User: The target is the putative prophage LambdaBa04 DNA packaging protein, or possibly one domain of it.

Target sequence: MIESIRNALRIKNIVFDEEITDLIEACKLDLSISGVKIIDDTDPLIKQAVKTYVKANFGLDNKDGEKYMESYEAIKRHLALCGDYNVEPIEVIVLPEEGV

Starting antibody Fv: VH: EVQLVQSGAEVKKPGSSVKVSCKASGGSFHAMILSWVRQAPGQGLEWMGVIIPLDGFTNYAQKFQGRVTITADESTSTAYMELSSLRSEDTAVYYCARLGYGGGKLGLDYWGQGTLVTVSS VL: NFMLTQPHSVSESPGKTVTISCTRSSGRIDSSAVQWYQQRPGSAPTTVIYENNKRPSGVPDRFSGSIDSSSNSASLTISGLKTEDEADYYCQSLAGSLLGEVFGGGTKLTVL

Where is the site?

Model: It spans helical stretches around P44–K55 and K67–L81, plus the loop that follows. Target residues have no prefix, while H: and L: mark the antibody's heavy and light chains, each numbered sequentially. All structures and binding effects here are computed predictions, not laboratory measurements. Each variant is compared with the template, the best design so far.

User: What does H:D55→T + L:E51→T do?

Model: H:D55 in CDR-H2 hydrogen-bonds to Q48 and forms a salt bridge with K55, while L:E51 grazes L81. The pair is predicted to impair binding. H:T55 keeps only the Q48 bond and L:T51 has no lasting contact, so the lost charge pairing is a likely cause.

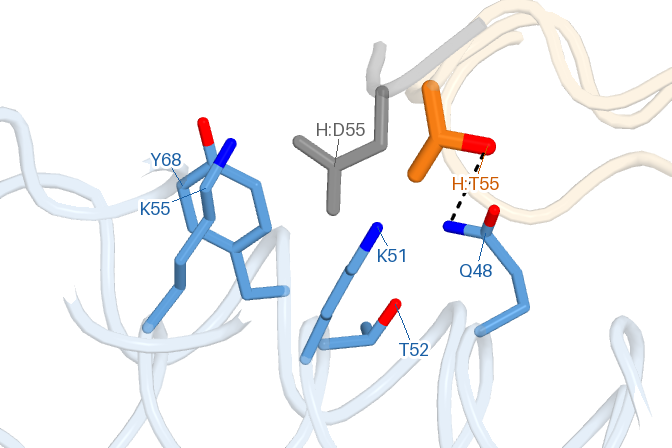
H:D55→T is shown near Q48 and K55, with the old side chain gray, the new one orange and target residues blue. Only one of the repeated predictions is pictured each time, with dashes for its possible hydrogen bonds; some don't hold up in repeat predictions, and the text doesn't count them.

User: And H:A31→R + H:G100→T + H:K105→D + L:S32→Y?

Model: H:A31 rests against E70, L:S32 hydrogen-bonds to the G83 backbone, and the other two make no stable contact. This set is predicted to impair binding severely. The antibody cannot be placed reliably, so contacts offer no explanation.

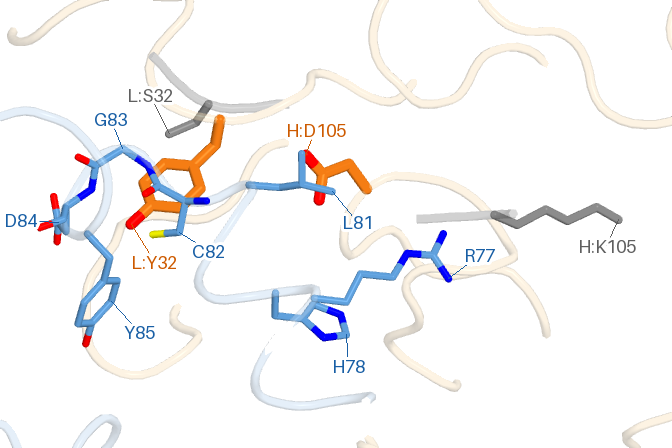
L:S32→Y and H:K105→D are overlaid on the template's pose near R77, L81 and G83.

User: What about H:S28→E + H:F57→L + H:K105→F?

Model: H:F57 covers P44, L45 and Q48, H:S28 brushes E70, and H:K105 has no regular partner. The variant is predicted to impair binding. H:L57 reaches only Q48, and H:E28 brings negative charge close to E70. Reduced packing and repulsion may both contribute.

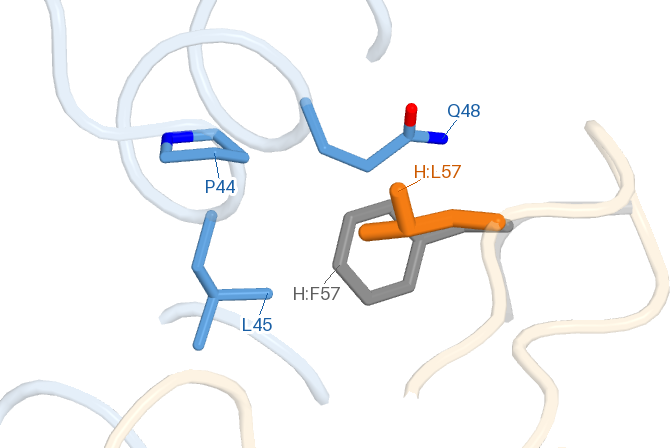
H:F57→L is shown with P44, L45 and Q48.

User: How does H:D55→E + L:G100→S fare?

Model: H:D55 engages Q48 and K55, whereas L:G100 has no persistent contact. Binding is predicted to stay about the same. The longer H:E55 lies against Q48 and pairs with both K51 and K55, perhaps just offsetting its lost Q48 hydrogen bond.

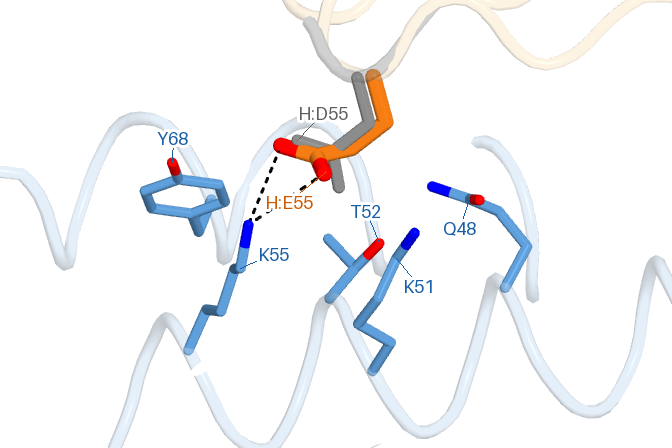
H:D55→E is shown with Q48, K51 and K55.

User: And H:D55→E + H:L106→D?

Model: H:D55 has the same partners, and H:L106 in CDR-H3 touches L81. Together the mutations are predicted to improve binding, and both enter the template. H:E55 again pairs with both lysines. H:D106 leaves L81, which H:Y101 and L:A33 now pack against. Since the previous H:E55 variant was neutral, this rearrangement may be what helps.

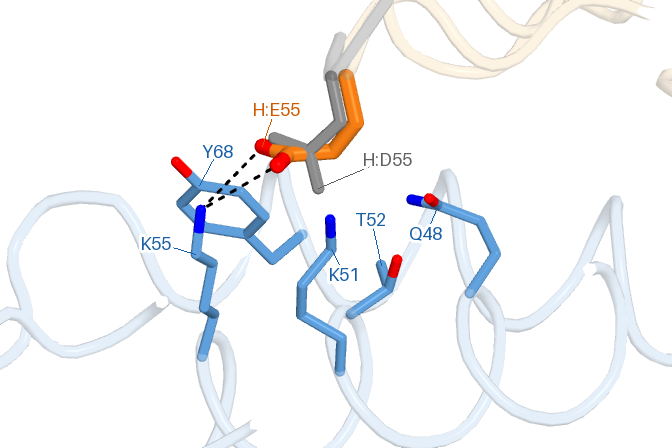
H:D55→E appears among Q48, K51, K55 and Y68.

User: What follows from H:L54→H + H:G102→L + H:G104→R + L:L99→K?

Model: H:L54 lies against K67, Y68 and S71, and L:L99 against L45 and H78. H:G102 skims A74, R77 and H78, while H:G104 is unengaged. The combination is predicted to impair binding greatly. H:H54 keeps its neighbours, H:L102 meets H78 and H:R104 grazes R77. L:K99 trades its packing for a D84 salt bridge, plausibly a poor exchange for covering hydrophobic L45.

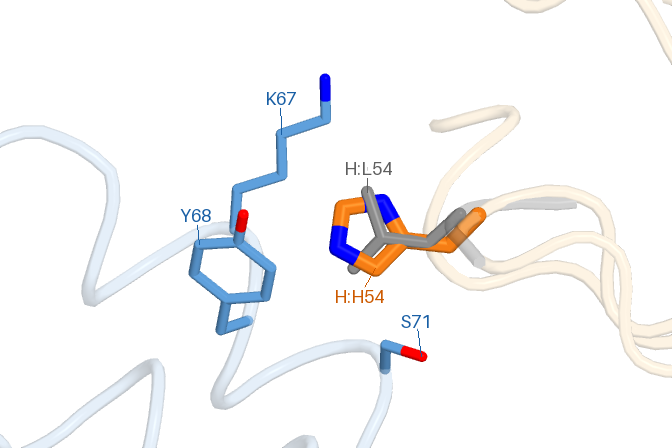
H:L54→H is shown with K67, Y68 and S71.

User: How about H:L54→W + H:Y101→M + H:G103→H + L:S32→D?

Model: H:L54 sits as before, H:Y101 covers H78 and L81, H:G103 brushes R77, and L:S32 bonds to G83. These changes are predicted to impair binding. H:W54 adds D64 and L:D32 keeps the G83 bond, but H:M101 hardly reaches L81. The missing aromatic ring may be the cost.

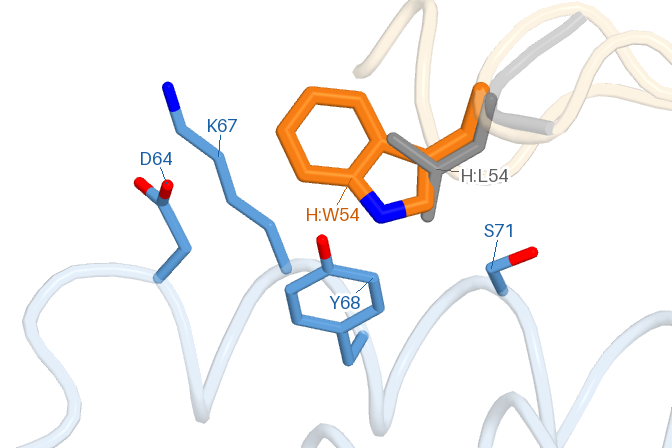
H:L54→W is shown with D64, K67, Y68 and S71.

User: What happens with H:G103→S + H:L108→S + L:L98→G?

Model: H:G103 grazes R77, and H:L108 has no stable contact. L:L98 in CDR-L3 touches P44 and L45 and makes a backbone hydrogen bond to Y85. The trio is predicted to improve binding and is carried forward. H:S103 skims R77 and H78, and L:G98 retains only the Y85 bond. These contacts do not explain the gain.

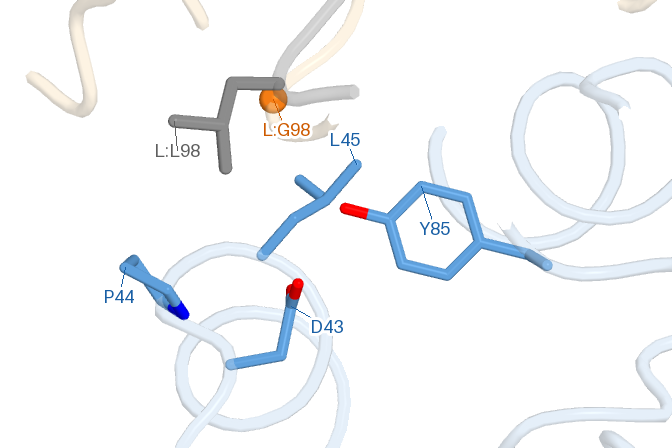
L:L98→G is shown with P44, L45 and Y85.

User: And H:L54→R + L:S32→N?

Model: H:L54 still meets K67, Y68 and S71, and L:S32 the G83 backbone. Replacing them is predicted to impair binding. H:R54 gains a D64 salt bridge and L:N32 touches C82, but framework residue H:E74 loses its bridge to K67. Positive charge beside that lysine may disturb it.

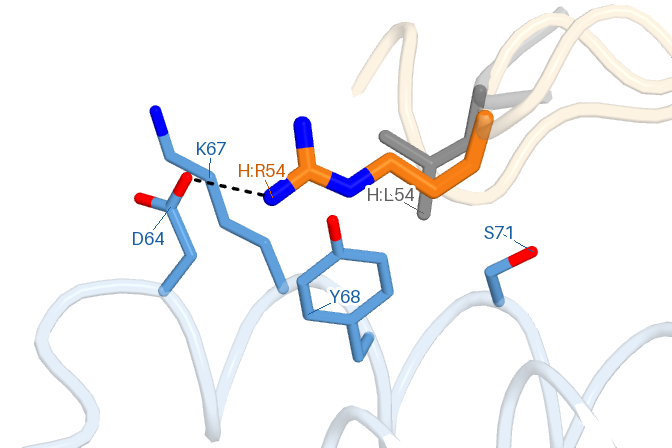
H:L54→R appears beside D64, K67 and Y68.

User: What of H:H30→Y + H:E55→Y + L:S31→H + L:A33→L?

Model: H:H30 touches K67 and hydrogen-bonds to E70, while H:E55 pairs with K51 and K55 and contacts Q48 and Y68. In CDR-L1, L:S31 makes backbone bonds to G83 and N86, and L:A33 to L81. The variant is predicted to impair binding sharply. The larger residues still pack, but both salt bridges vanish, as do the bonds to Y68, E70, L81 and N86. Bulk probably cannot replace these polar links.

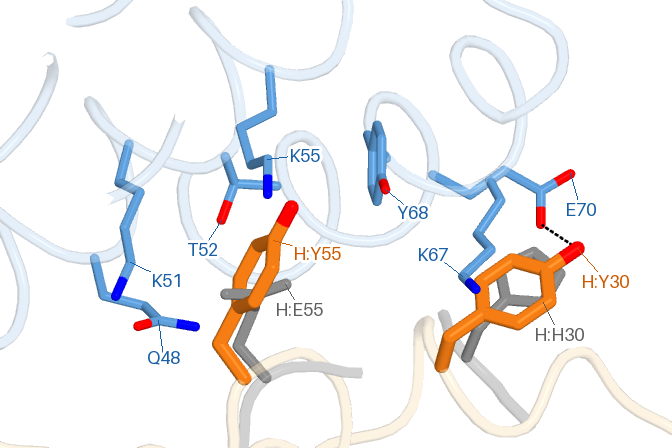
H:E55→Y and H:H30→Y are shown with K51, K55, K67 and E70.

User: What does H:I52→L + H:G102→D + L:S31→A + L:L94→P do?

Model: H:I52 touches I75, H:G102 makes a backbone bond to R77, L:S31 bonds to G83 and N86, and L:L94 meets L81 and C82. This group is predicted to improve binding, so all four join the template. H:L52 keeps I75, L:A31 keeps only N86, and L:P94 only C82. H:D102 adds a hydrogen bond to H78, a plausible contributor, though its effect is not isolated.

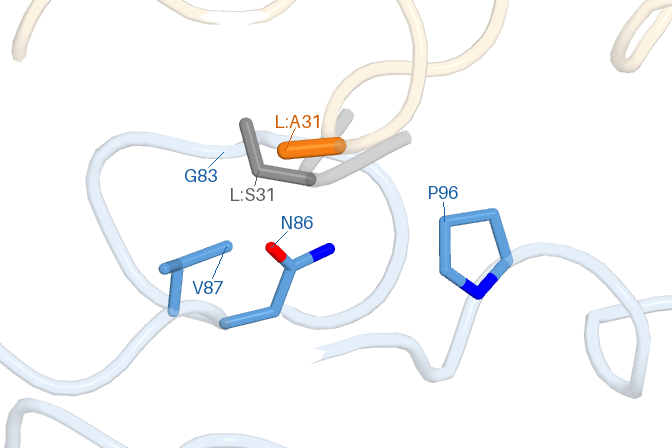
L:S31→A is shown with G83, N86 and V87.

User: And H:L52→M + H:L54→E + H:F57→T + L:S32→H?

Model: H:L52 contacts I75, H:L54 contacts K67 and Y68, H:F57 covers P44, L45 and Q48, and L:S32 bonds to G83. Changing all four is predicted to impair binding heavily. H:M52 adds L45 and L:H32 keeps G83, but H:E54 loses K67 and H:T57 merely hydrogen-bonds to Q48. Lost hydrophobic cover is a likely reason.

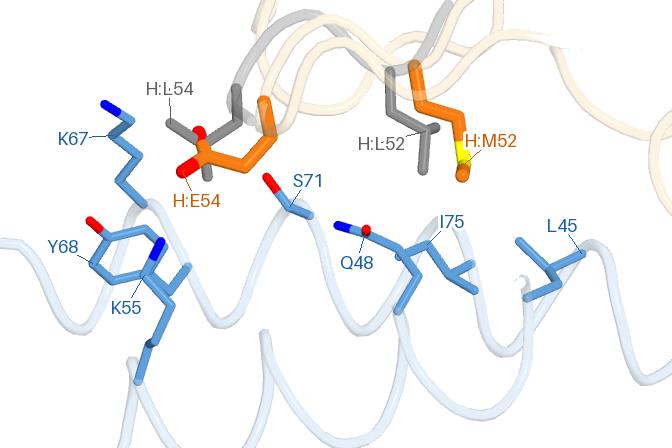
H:L54→E and H:L52→M are shown with L45, K67, Y68 and I75.

User: How does H:L54→Y + H:D102→G + L:R28→Q compare?

Model: H:L54 lies on K67 and Y68, H:D102 bonds to R77 and H78, and L:R28 brushes V87. The mutations are predicted to impair binding. H:Y54 keeps both neighbours and L:Q28 disengages. H:G102 loses both bonds, which again suggests that the aspartate is useful.

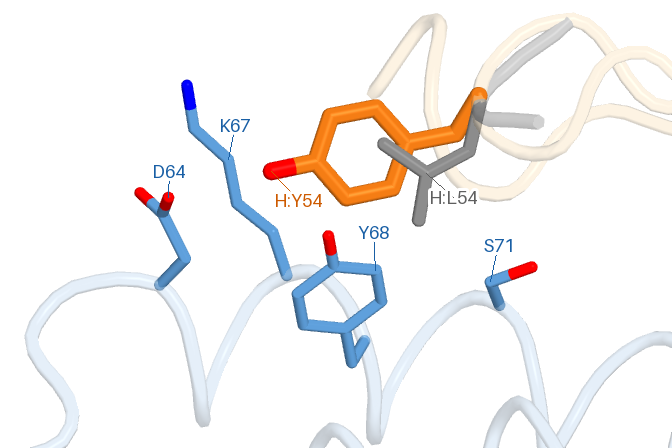
H:L54→Y is shown with K67 and Y68.

User: What about H:Y101→N + L:P94→E?

Model: H:Y101 rests on H78 and L81, and L:P94 on C82. This pair is predicted to impair binding. L:E94 gains a hydrogen bond to H78, but H:N101 only skims the tyrosine's partners. As with methionine, losing the broad ring probably matters.

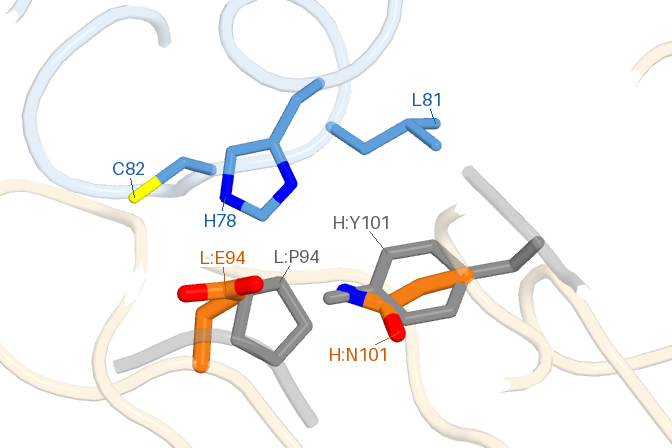
L:P94→E and H:Y101→N are shown with H78, L81 and C82.

User: And H:L54→V + L:D30→I + L:P94→I?

Model: H:L54 meets K67 and Y68, L:P94 meets C82, and L:D30 has no lasting partner. The set is predicted to impair binding greatly. H:V54 exchanges K67 for S71, and L:I94 spreads onto H78 and L81. Hydrogen bonds from H:D102 to H78, L:A31 to N86 and L:G98 to Y85 disappear, possibly because isoleucine crowds the neighbouring loops.

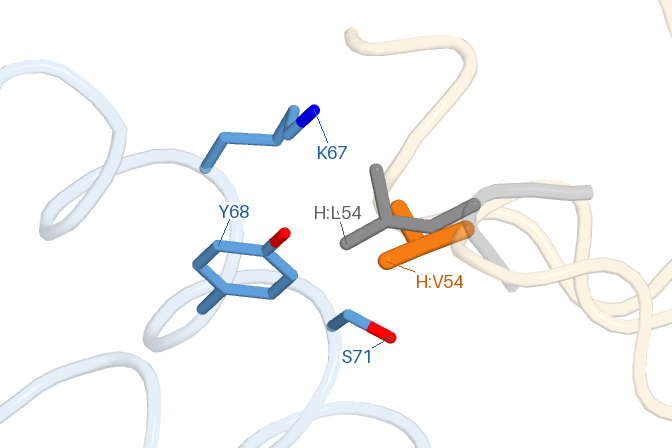
H:L54→V is shown with K67, Y68 and S71.

User: Which design is best overall?

Model: It carries H:I52→L + H:D55→E + H:G102→D + H:G103→S + H:L106→D + H:L108→S + L:S31→A + L:L94→P + L:L98→G. Together these are predicted to improve binding greatly over the start, with a confidently modelled interface.

Its sequence: VH: EVQLVQSGAEVKKPGSSVKVSCKASGGSFHAMILSWVRQAPGQGLEWMGVILPLEGFTNYAQKFQGRVTITADESTSTAYMELSSLRSEDTAVYYCARLGYDSGKDGSDYWGQGTLVTVSS VL: NFMLTQPHSVSESPGKTVTISCTRSSGRIDASAVQWYQQRPGSAPTTVIYENNKRPSGVPDRFSGSIDSSSNSASLTISGLKTEDEADYYCQSPAGSGLGEVFGGGTKLTVL

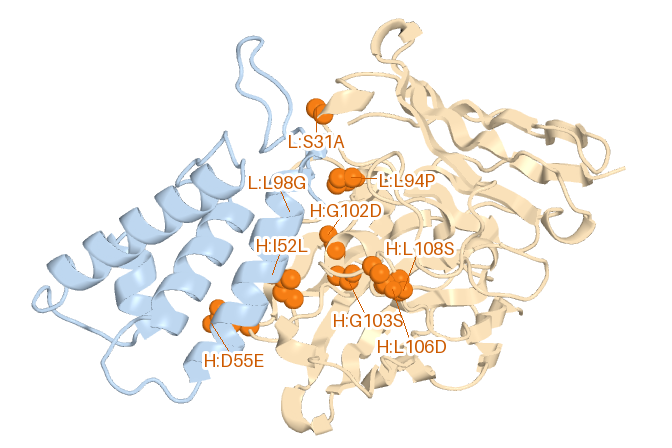
The final complex shows the target in pale blue and the binder in pale orange, with side chains that differ from the start as orange spheres.

User: What does this target want from a binder?

Model: The predictions favor hydrophobic cover on the helices: H:F57 on P44 and L45, H:Y101 on H78 and L81, and leucines at H:52, H:54 and L:99. They also favor acidic residues at H:55, facing K55, and H:102, facing H78. Small light-chain residues at L:31–33 and L:98 suit hydrogen bonding along L81–N86, largely through backbone atoms.

They disfavor removing those aromatic rings or acidic groups, replacing H:L54, putting lysine at L:99, or enlarging L:31–33. Because the mutations come in groups, each single-position preference remains an inference.